Target: PRC-barrel domain protein from Nocardioides, possibly one domain of a longer protein: MASTATDQSSLARLEDVDAVLAHASDDLTGQTVVDPNGHRVGEVDGLIIDLDERRARLLIVASGGQLGLARVRRLLPVDAVTRIDDRVHIEVAHEDVHSGAEYRPGVGPSPRYADVYAHYGYSPYWDASYVSPYFLRRT
Starting binder, a nanobody (VHH), and the first working design: DVQLVESGGGVVQPGGSLRLSCVASGYTSSIYAMGWYRQAPGKEREKVAHIRDGGYTGYADSAKGRFTISRDESKNTVYLQMNSLRPEDTAAYYCRAYDRSSGKFYWGQGTLVTVSS

Folding the sequences together gives this model.
Amino acid sequence: MASTATDQSSLARLEDVDAVLAHASDDLTGQTVVDPNGHRVGEVDGLIIDLDERRARLLIVASGGQLGLARVRRLLPVDAVTRIDDRVHIEVAHEDVHSGAEYRPGVGPSPRYADVYAHYGYSPYWDASYVSPYFLRRT
Amino acid sequence: DVQLVESGGGVVQPGGSLRLSCVASGYTSSIYAMGWYRQAPGKEREKVAHIRDGGYTGYADSAKGRFTISRDESKNTVYLQMNSLRPEDTAAYYCRAYDRSSGKFYWGQGTLVTVSS
Repeated sequence: MASTATDQSSLARLEDVDAVLAHASDDLTGQTVVDPNGHRVGEVDGLIIDLDERRARLLIVASGGQLGLARVRRLLPVDAVTRIDDRVHIEVAHEDVHSGAEYRPGVGPSPRYADVYAHYGYSPYWDASYVSPYFLRRT
Repeated sequence: DVQLVESGGGVVQPGGSLRLSCVASGYTSSIYAMGWYRQAPGKEREKVAHIRDGGYTGYADSAKGRFTISRDESKNTVYLQMNSLRPEDTAAYYCRAYDRSSGKFYWGQGTLVTVSS
């Protein structure tokens, strides 16, 4: 069906490329992420962007890194974002984020991260029936 | 490849209940997550509920408190218990499975649920 090229994506970590976001407001780096009950999940440490559309597809959410605690980064689809004010509000519980696999930046082309979409039950953005979420529509 | 067959759809009055089933067959040993999605006429497909390894579940706001997703011991069958049904629940309901080894999502053909007097 699809070629081997479909195992690779046009995704990249923003800080690793010279791409300019189509919408600067996609860049939430530094903002605190809170779950539906106001529990702190972590902070936005970076973005995974779609080089074709120059839009953020996943947030890199970091937690820990204080005295004695390791800093752990995890991917969160932008589909989870429900509101942005002085914080980034998401619809999933902090436990679901913290049970996700650790993200470690790699060398070479980024994968599609299908496991991350499956973890949260989201449709991936490359699905023909994909519906743009709040995050992408707000601009 | 994974094949999914839904069943349990039908016509029910408001306030009624239905139980949907979805059976996966084929190479099912690495299915990580299964879920239910629905599409009403003229509307976009939306998540209803999902269940993944470890028994973790997630629900859309429209389903919380009324619908319950569950999965049998084999992890090849997923159920959606739908209680307190409303006319706005009328839709085609699709099962989806995510196979971790292939990285692919598979869809069933759907089962129709109609909630009307």

Every structure and every binding change below was computed, by a model that scores predicted interfaces, and none was measured. Residues are numbered sequentially along each chain.

## Mutant 1: Tyr98Met with Phe105Lys

Where Tyr98Met and Phe105Lys were made together, this binder's predicted affinity slipped, and by a large margin. Both positions lie in CDR3, the nanobody's third binding loop. In the working design, Tyr98 packed on the target's Ala114, Asp115 and Ala118 and hydrogen-bonded to Asp115, through both its side chain and its backbone. Phe105 packed on the target's Ala118 and Pro124. The model could not place the double mutant reliably, so its new contacts could not be read. Lysine is a poor stand-in for an aromatic ring against alanine and proline, which may have contributed, but the pair did not show which mutation cost more. Tyr98 and Phe105 were kept.

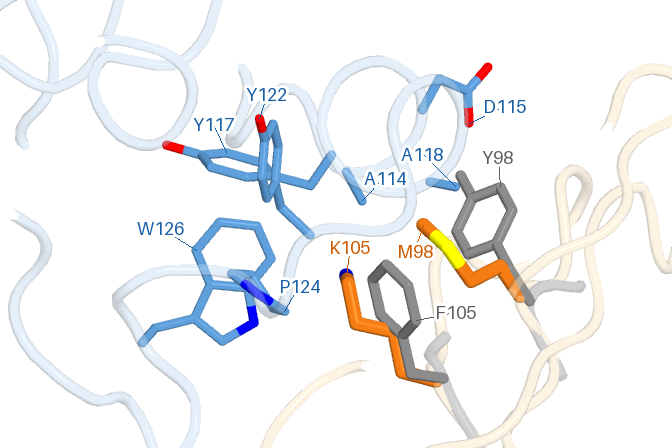
Tyr98Met and Phe105Lys laid onto the earlier design's pose, near target residues Ala114, Asp115, Ala118 and Pro124, with the old side chains gray, the new ones orange and the target's residues blue. Throughout, dashed lines are the polar contacts of just the one model drawn; a bond that most other predictions lack is treated as absent in the text.

## Mutant 2: Arg96Ile with Arg100Tyr

Status of Arg96Ile with Arg100Tyr: predicted affinity greatly diminished versus the working design. These CDR3 arginines had each held a polar contact. The side chain of Arg96 hydrogen-bonded to the backbone of the target's Tyr122, and Arg100 formed a salt bridge with the target's Asp115. Isoleucine cannot make the first contact, and tyrosine, being uncharged, cannot make the second. Those losses may have mattered, but no dependable pose came back and the two mutations were not separated. Both arginines stayed.

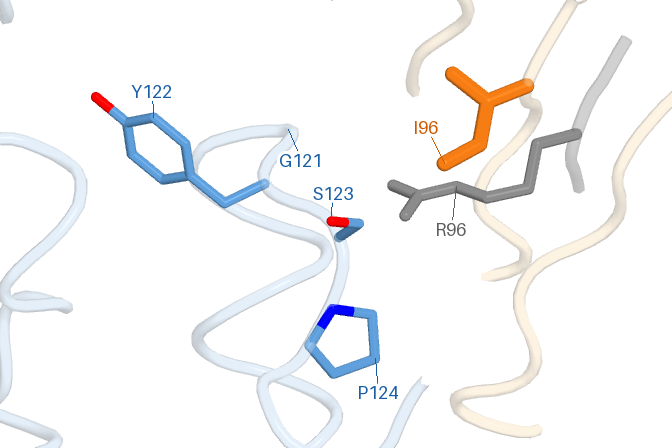
Arg96Ile near target residues Gly121, Tyr122, Ser123 and Pro124.

## Mutant 3: Arg96Lys with Tyr98Phe

Arg96Lys with Tyr98Phe is worth a look, because the pair was predicted to impair binding to the target severely. Lysine preserved the positive charge at 96, where arginine had reached the backbone of the target's Tyr122. Phenylalanine preserved the ring at 98 but not the hydroxyl, and so could not repeat the side-chain hydrogen bond to the target's Asp115. That missing hydroxyl may have been part of the cost. The modelled pose was again too uncertain to show what replaced the old contacts, and the working design was unchanged.

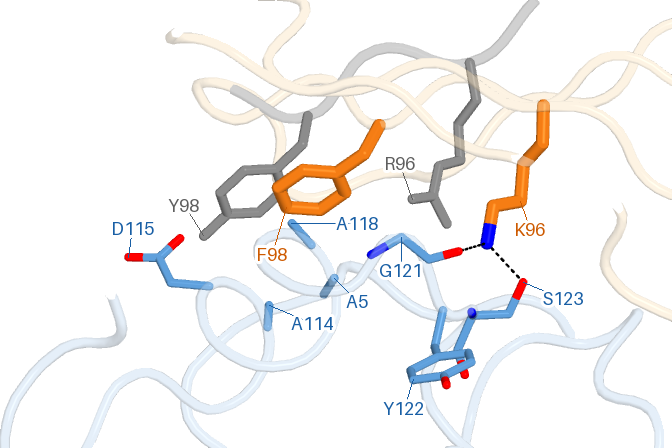
Arg96Lys and Tyr98Phe near target residues Ala114, Asp115, Ala118, Tyr122 and Ser123.

## Mutant 4: Tyr98Met

Scored Tyr98Met alone. Verdict: a large predicted loss. This mutant isolated one half of the first pair, and the change at 98 was enough by itself to cost the design heavily in the model. Methionine can offer nonpolar bulk to the target's Ala114 and Ala118, but it has neither a ring nor a hydroxyl for Asp115. The loss of that polar group is a plausible reason, though the lack of a reliable pose kept it an inference. Tyr98 remained.

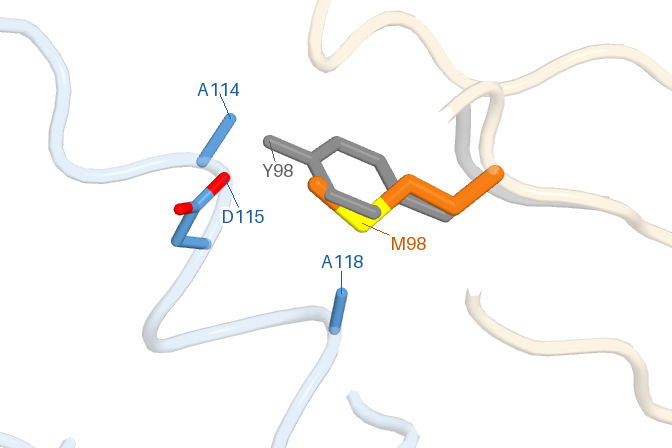
Tyr98Met laid onto the earlier design's pose, near target residues Ala114, Asp115 and Ala118.

## Mutant 5: Phe105Gly

Where Phe105Gly was made, this binder's predicted affinity fell sharply. Phe105 had packed on the target's Ala118 and Pro124 from the far end of CDR3. Glycine has no side chain with which to cover either residue, and the lost nonpolar contact probably explains at least part of the drop. The model gave no trustworthy placement for the mutant. Phe105 was retained.

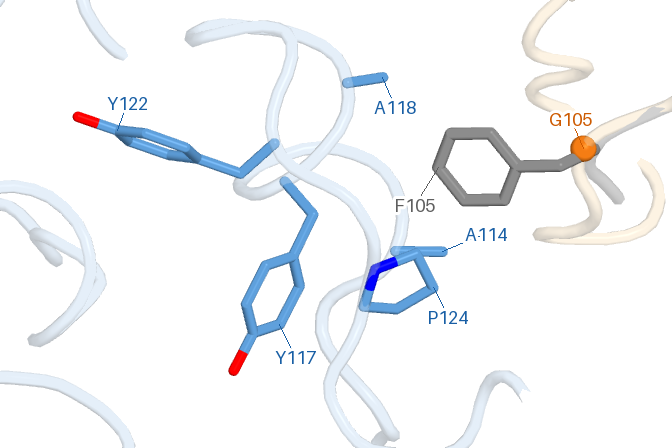
Phe105Gly laid onto the earlier design's pose, near target residues Ala114, Tyr117, Ala118 and Pro124.

## Mutant 6: Ser29Phe with Ser30Gly

Status of Ser29Phe with Ser30Gly: predicted affinity much diminished versus the working design. Both serines sit in CDR1, and neither had a steady contact with the target. The contacts therefore do not explain the result, and the mutant's pose was too uncertain to supply a reason. Nor could the effects of the two mutations be told apart. Both serines stayed in place.

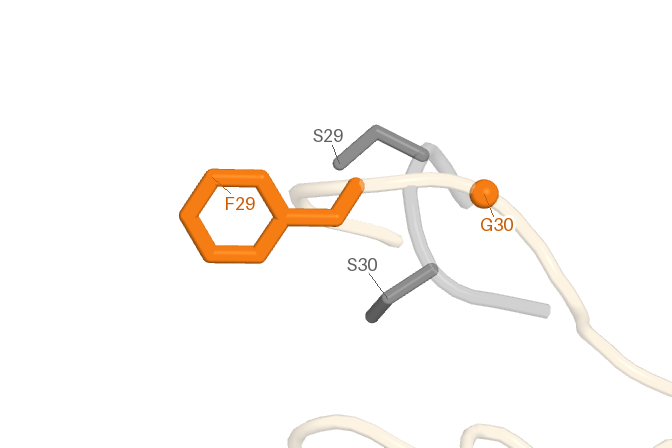
Ser29Phe and Ser30Gly laid onto the earlier design's pose, with no target residue close enough to be drawn.

## Mutant 7: Lys104Leu

Lys104Leu is worth a look, because it was predicted to improve binding to the target. Lys104, in CDR3, had made no steady contact. Leu104 packed on the target's Thr4, near the start of the target chain. A nonpolar side chain probably suits this light packing better than a charged one. Leu104 was carried into the working design.

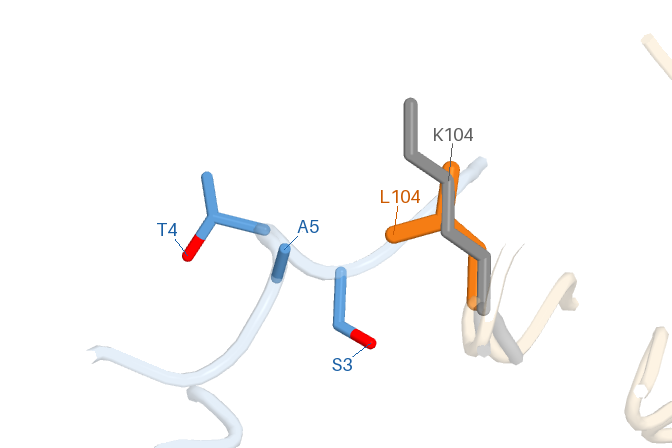
Lys104Leu near target residues Ser3, Thr4 and Ala5.

## Mutant 8: Tyr98Phe with Leu104Gln

Scored Tyr98Phe with Leu104Gln. Verdict: a large predicted loss. Phe98 again lacked the hydroxyl that had bonded to the target's Asp115, while Gln104 put a polar group where leucine had packed on the target's Thr4. Either change could have hurt, and the pair did not divide the blame. No confident arrangement emerged for the mutant, so Tyr98 and Leu104 were kept.

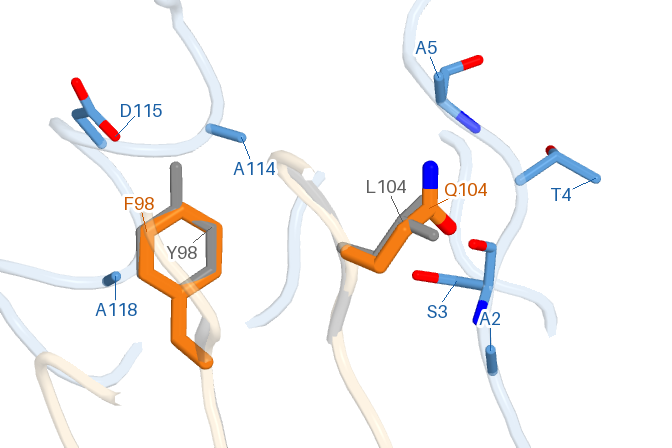
Tyr98Phe and Leu104Gln laid onto the earlier design's pose, near target residues Thr4, Ala5, Ala114, Asp115 and Ala118.

## Mutant 9: Gly103Ser with Leu104Lys

Where Gly103Ser and Leu104Lys were made together, this binder's predicted affinity dropped steeply. Gly103 had only grazed the target's Arg112 and Ala114, and Leu104 had packed on Thr4. Lys104 restored the starting residue and gave up that packing. Yet the starting design had held a confident pose with Lys104, so the reversion alone does not readily account for the pose being lost here. Ser103 may have added to the harm, though it was not tested by itself. The working design kept Gly103 and Leu104.

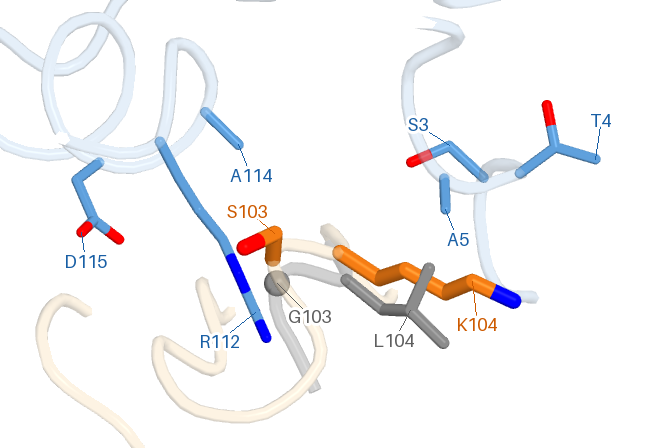
Gly103Ser and Leu104Lys laid onto the earlier design's pose, near target residues Thr4, Ala5, Arg112 and Ala114.

## Mutant 10: Tyr98Trp

Status of Tyr98Trp: predicted affinity far below that of the working design. Tryptophan kept an aromatic side chain near the target's Ala114, Asp115 and Ala118, but it is larger than tyrosine and has no hydroxyl. Either difference may have disturbed the old packing and the hydrogen bond to Asp115. The pose was not reliable enough to decide between them, and Tyr98 stayed.

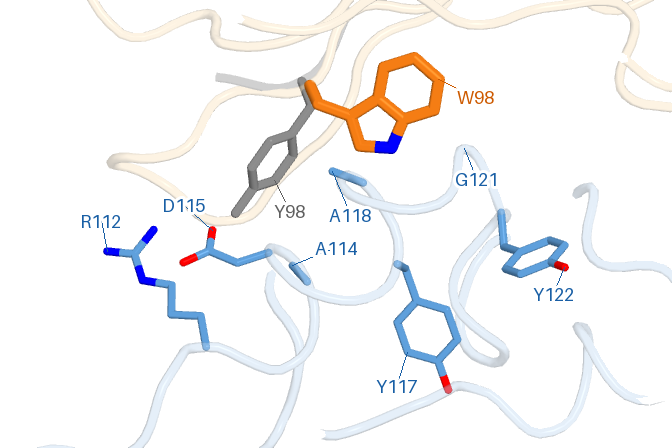
Tyr98Trp laid onto the earlier design's pose, near target residues Arg112, Ala114, Asp115 and Ala118.

## Mutant 11: His50Trp

His50Trp is worth a look, because it was predicted to improve binding to the target. His50, in CDR2, had hydrogen-bonded to the backbone of the target's His119 and packed on Tyr120 and Gly121. Trp50 bonded instead to the backbone of Ala118 and still packed on Gly121. Elsewhere, the binder's Arg96 exchanged its bond to the Tyr122 backbone for a hydrogen bond to Ser123 and a salt bridge with Asp127, and the backbone of Phe105 gained a hydrogen bond to Ser3. Tryptophan's larger surface, still able to hydrogen-bond, may suit this patch. Trp50 joined the working design.

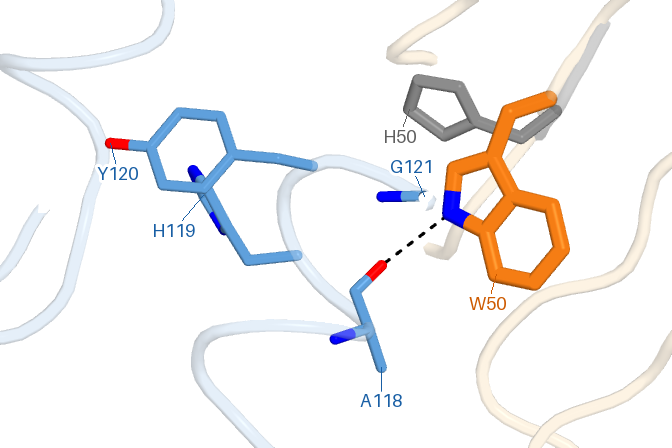
His50Trp near target residues Ala118, His119, Tyr120 and Gly121.

## Mutant 12: Arg96Leu with Arg100His

Scored Arg96Leu with Arg100His. Verdict: a predicted gain. Arg96 gave up its hydrogen bond to the target's Ser123 and its salt bridge with Asp127, and Leu96 packed on Ser123 instead. Arg100 had paired with Asp115, which His100 still reached through a hydrogen bond. The binder's Lys47 now packed on Tyr122, and its Trp107 packed on Ser123 and hydrogen-bonded to Asp127. Some hydrogen bonds disappeared, including one from the backbone of Phe105 to Ser3. The new packing may have outweighed these losses, but the credit belongs to the pair. Both mutations were carried forward.

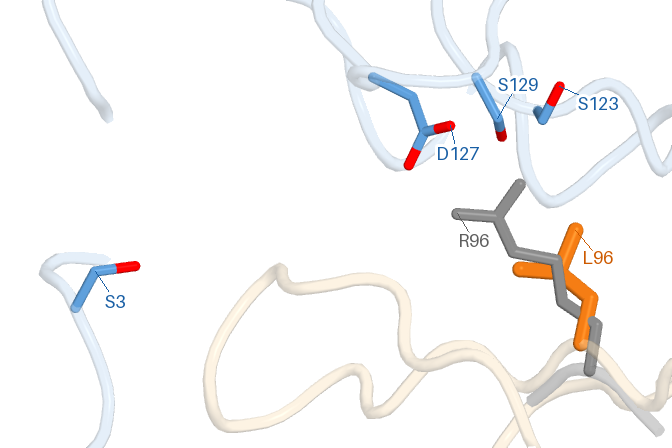
Arg96Leu near target residues Ser3, Ser123, Asp127 and Ser129.

## Mutant 13: Ser101Trp with Leu104Trp

Where Ser101Trp and Leu104Trp were made together, this binder's predicted affinity slipped badly. Ser101 had no steady contact, and Trp101 merely skimmed the target's Arg112. Leu104, by then only lightly touching Ser3, gave way to a tryptophan that packed on Thr4 and Ala5. The listed contacts thus grew while the prediction worsened, so they do not explain the outcome. Crowding from two bulky side chains is one possibility. Ser101 and Leu104 were kept.

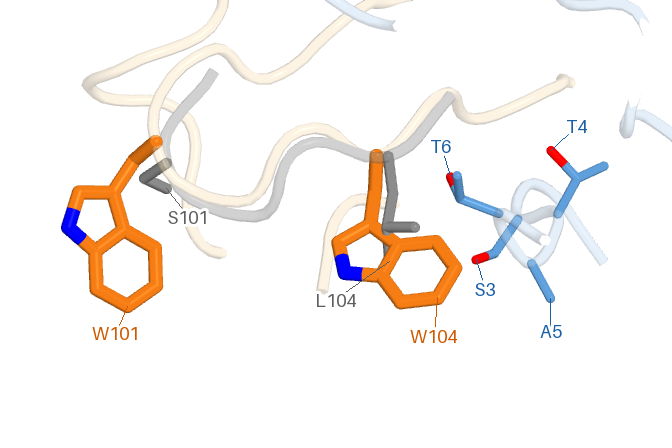
Ser101Trp and Leu104Trp near target residues Ser3, Thr4, Ala5 and Thr6.

## Mutant 14: Tyr32Phe with Gly58Trp

Status of Tyr32Phe with Gly58Trp: predicted affinity improved over the working design. In CDR1, Phe32 kept the packing of Tyr32 on the target's Ala118. In CDR2, Gly58 had made no steady contact, whereas Trp58 packed on the target's Glu91 and hydrogen-bonded to its backbone. The binder's Arg52 gained a hydrogen bond to Ser99 and Tyr98 gained one to Arg112, while His100 lost its bond to Asp115. The added contact at 58 is a likely contributor, although the pair was not separated. Both mutations entered the working design.

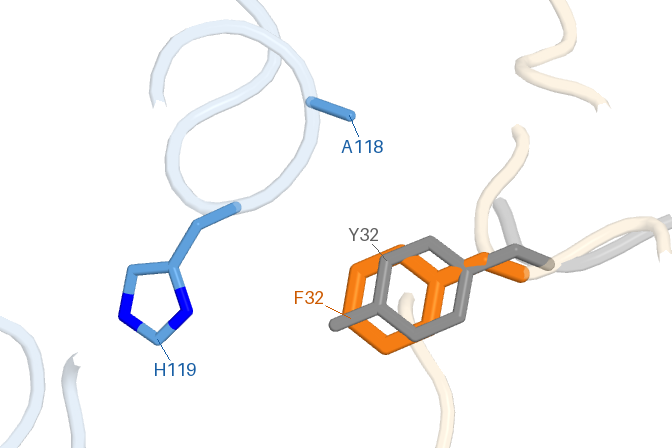
Tyr32Phe near target residues Ala118 and His119.

## Mutant 15: Arg52Leu

Arg52Leu is worth a look, because it was predicted to impair binding to the target severely. Arg52, in CDR2, had formed a salt bridge with the target's Asp96, hydrogen-bonded to Ser99 and His119, and packed on His119. Leu52 kept only the packing. Contacts made by the binder's Phe32, Trp58 and Tyr98 were also lost. Leucine has no charge to pair with Asp96, which probably accounts for much of the drop. Arg52 stayed.

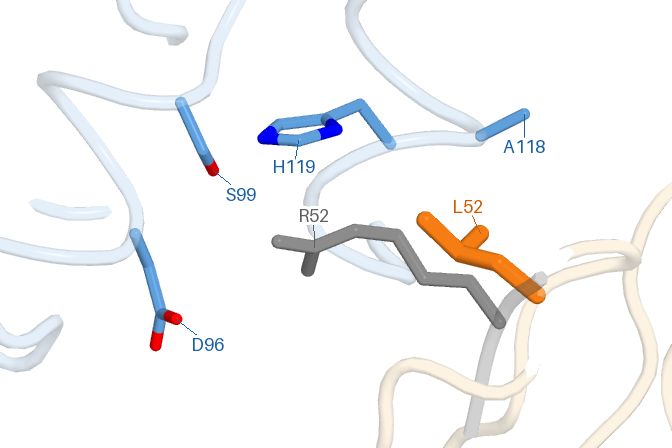
Arg52Leu near target residues Asp96, Ser99, Ala118 and His119.

## The final design

The overall best was the working design left by mutant 14, carrying Tyr32Phe, His50Trp, Gly58Trp, Arg96Leu, Arg100His and Lys104Leu. It was predicted to bind far better than the starting design, with a confident modelled interface.

Final binder: DVQLVESGGGVVQPGGSLRLSCVASGYTSSIFAMGWYRQAPGKEREKVAWIRDGGYTWYADSAKGRFTISRDESKNTVYLQMNSLRPEDTAAYYCLAYDHSSGLFYWGQGTLVTVSS

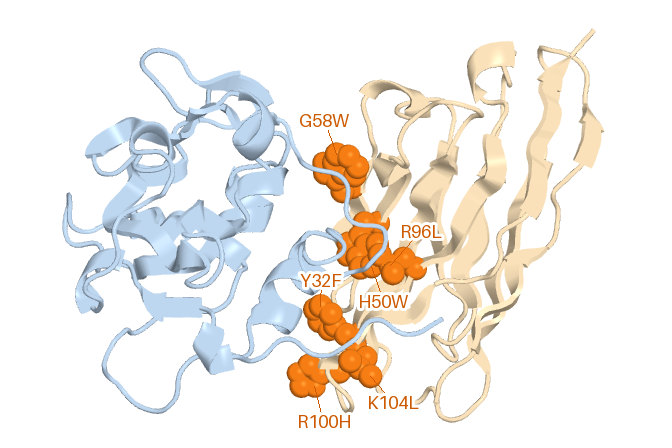
The whole final complex, with the target pale blue, the binder pale orange and the side chains that differ from the start shown as orange spheres.

## What this target wants from a binder

The predictions favor keeping tyrosine at 98, where it packs on the target's Ala114 and Ala118 and hydrogen-bonds to Asp115. Methionine and tryptophan each failed there alone, and phenylalanine failed in two pairs. At 105 they favor phenylalanine against Ala118 and Pro124: glycine failed alone, and lysine failed in a pair. Position 52 needs arginine's charge for Asp96, since leucine's packing did not suffice.

Tryptophan is favored at 50, over the target's Ala118 to Gly121 stretch. At 58 it adds contact with Glu91, but that gain came together with Phe32. At 104, leucine beat lysine near Thr4, while glutamine and tryptophan appeared only in losing pairs.

Positions 96 and 100 call for caution. Leucine with histidine was favored once Trp50 and Leu104 were present, whereas isoleucine with tyrosine lost in the starting design, so nonpolar character at 96 is not a rule by itself. The predictions also advise against disturbing Ser29 and Ser30 together, and against assuming that more contacts, or more tryptophan, must mean stronger binding.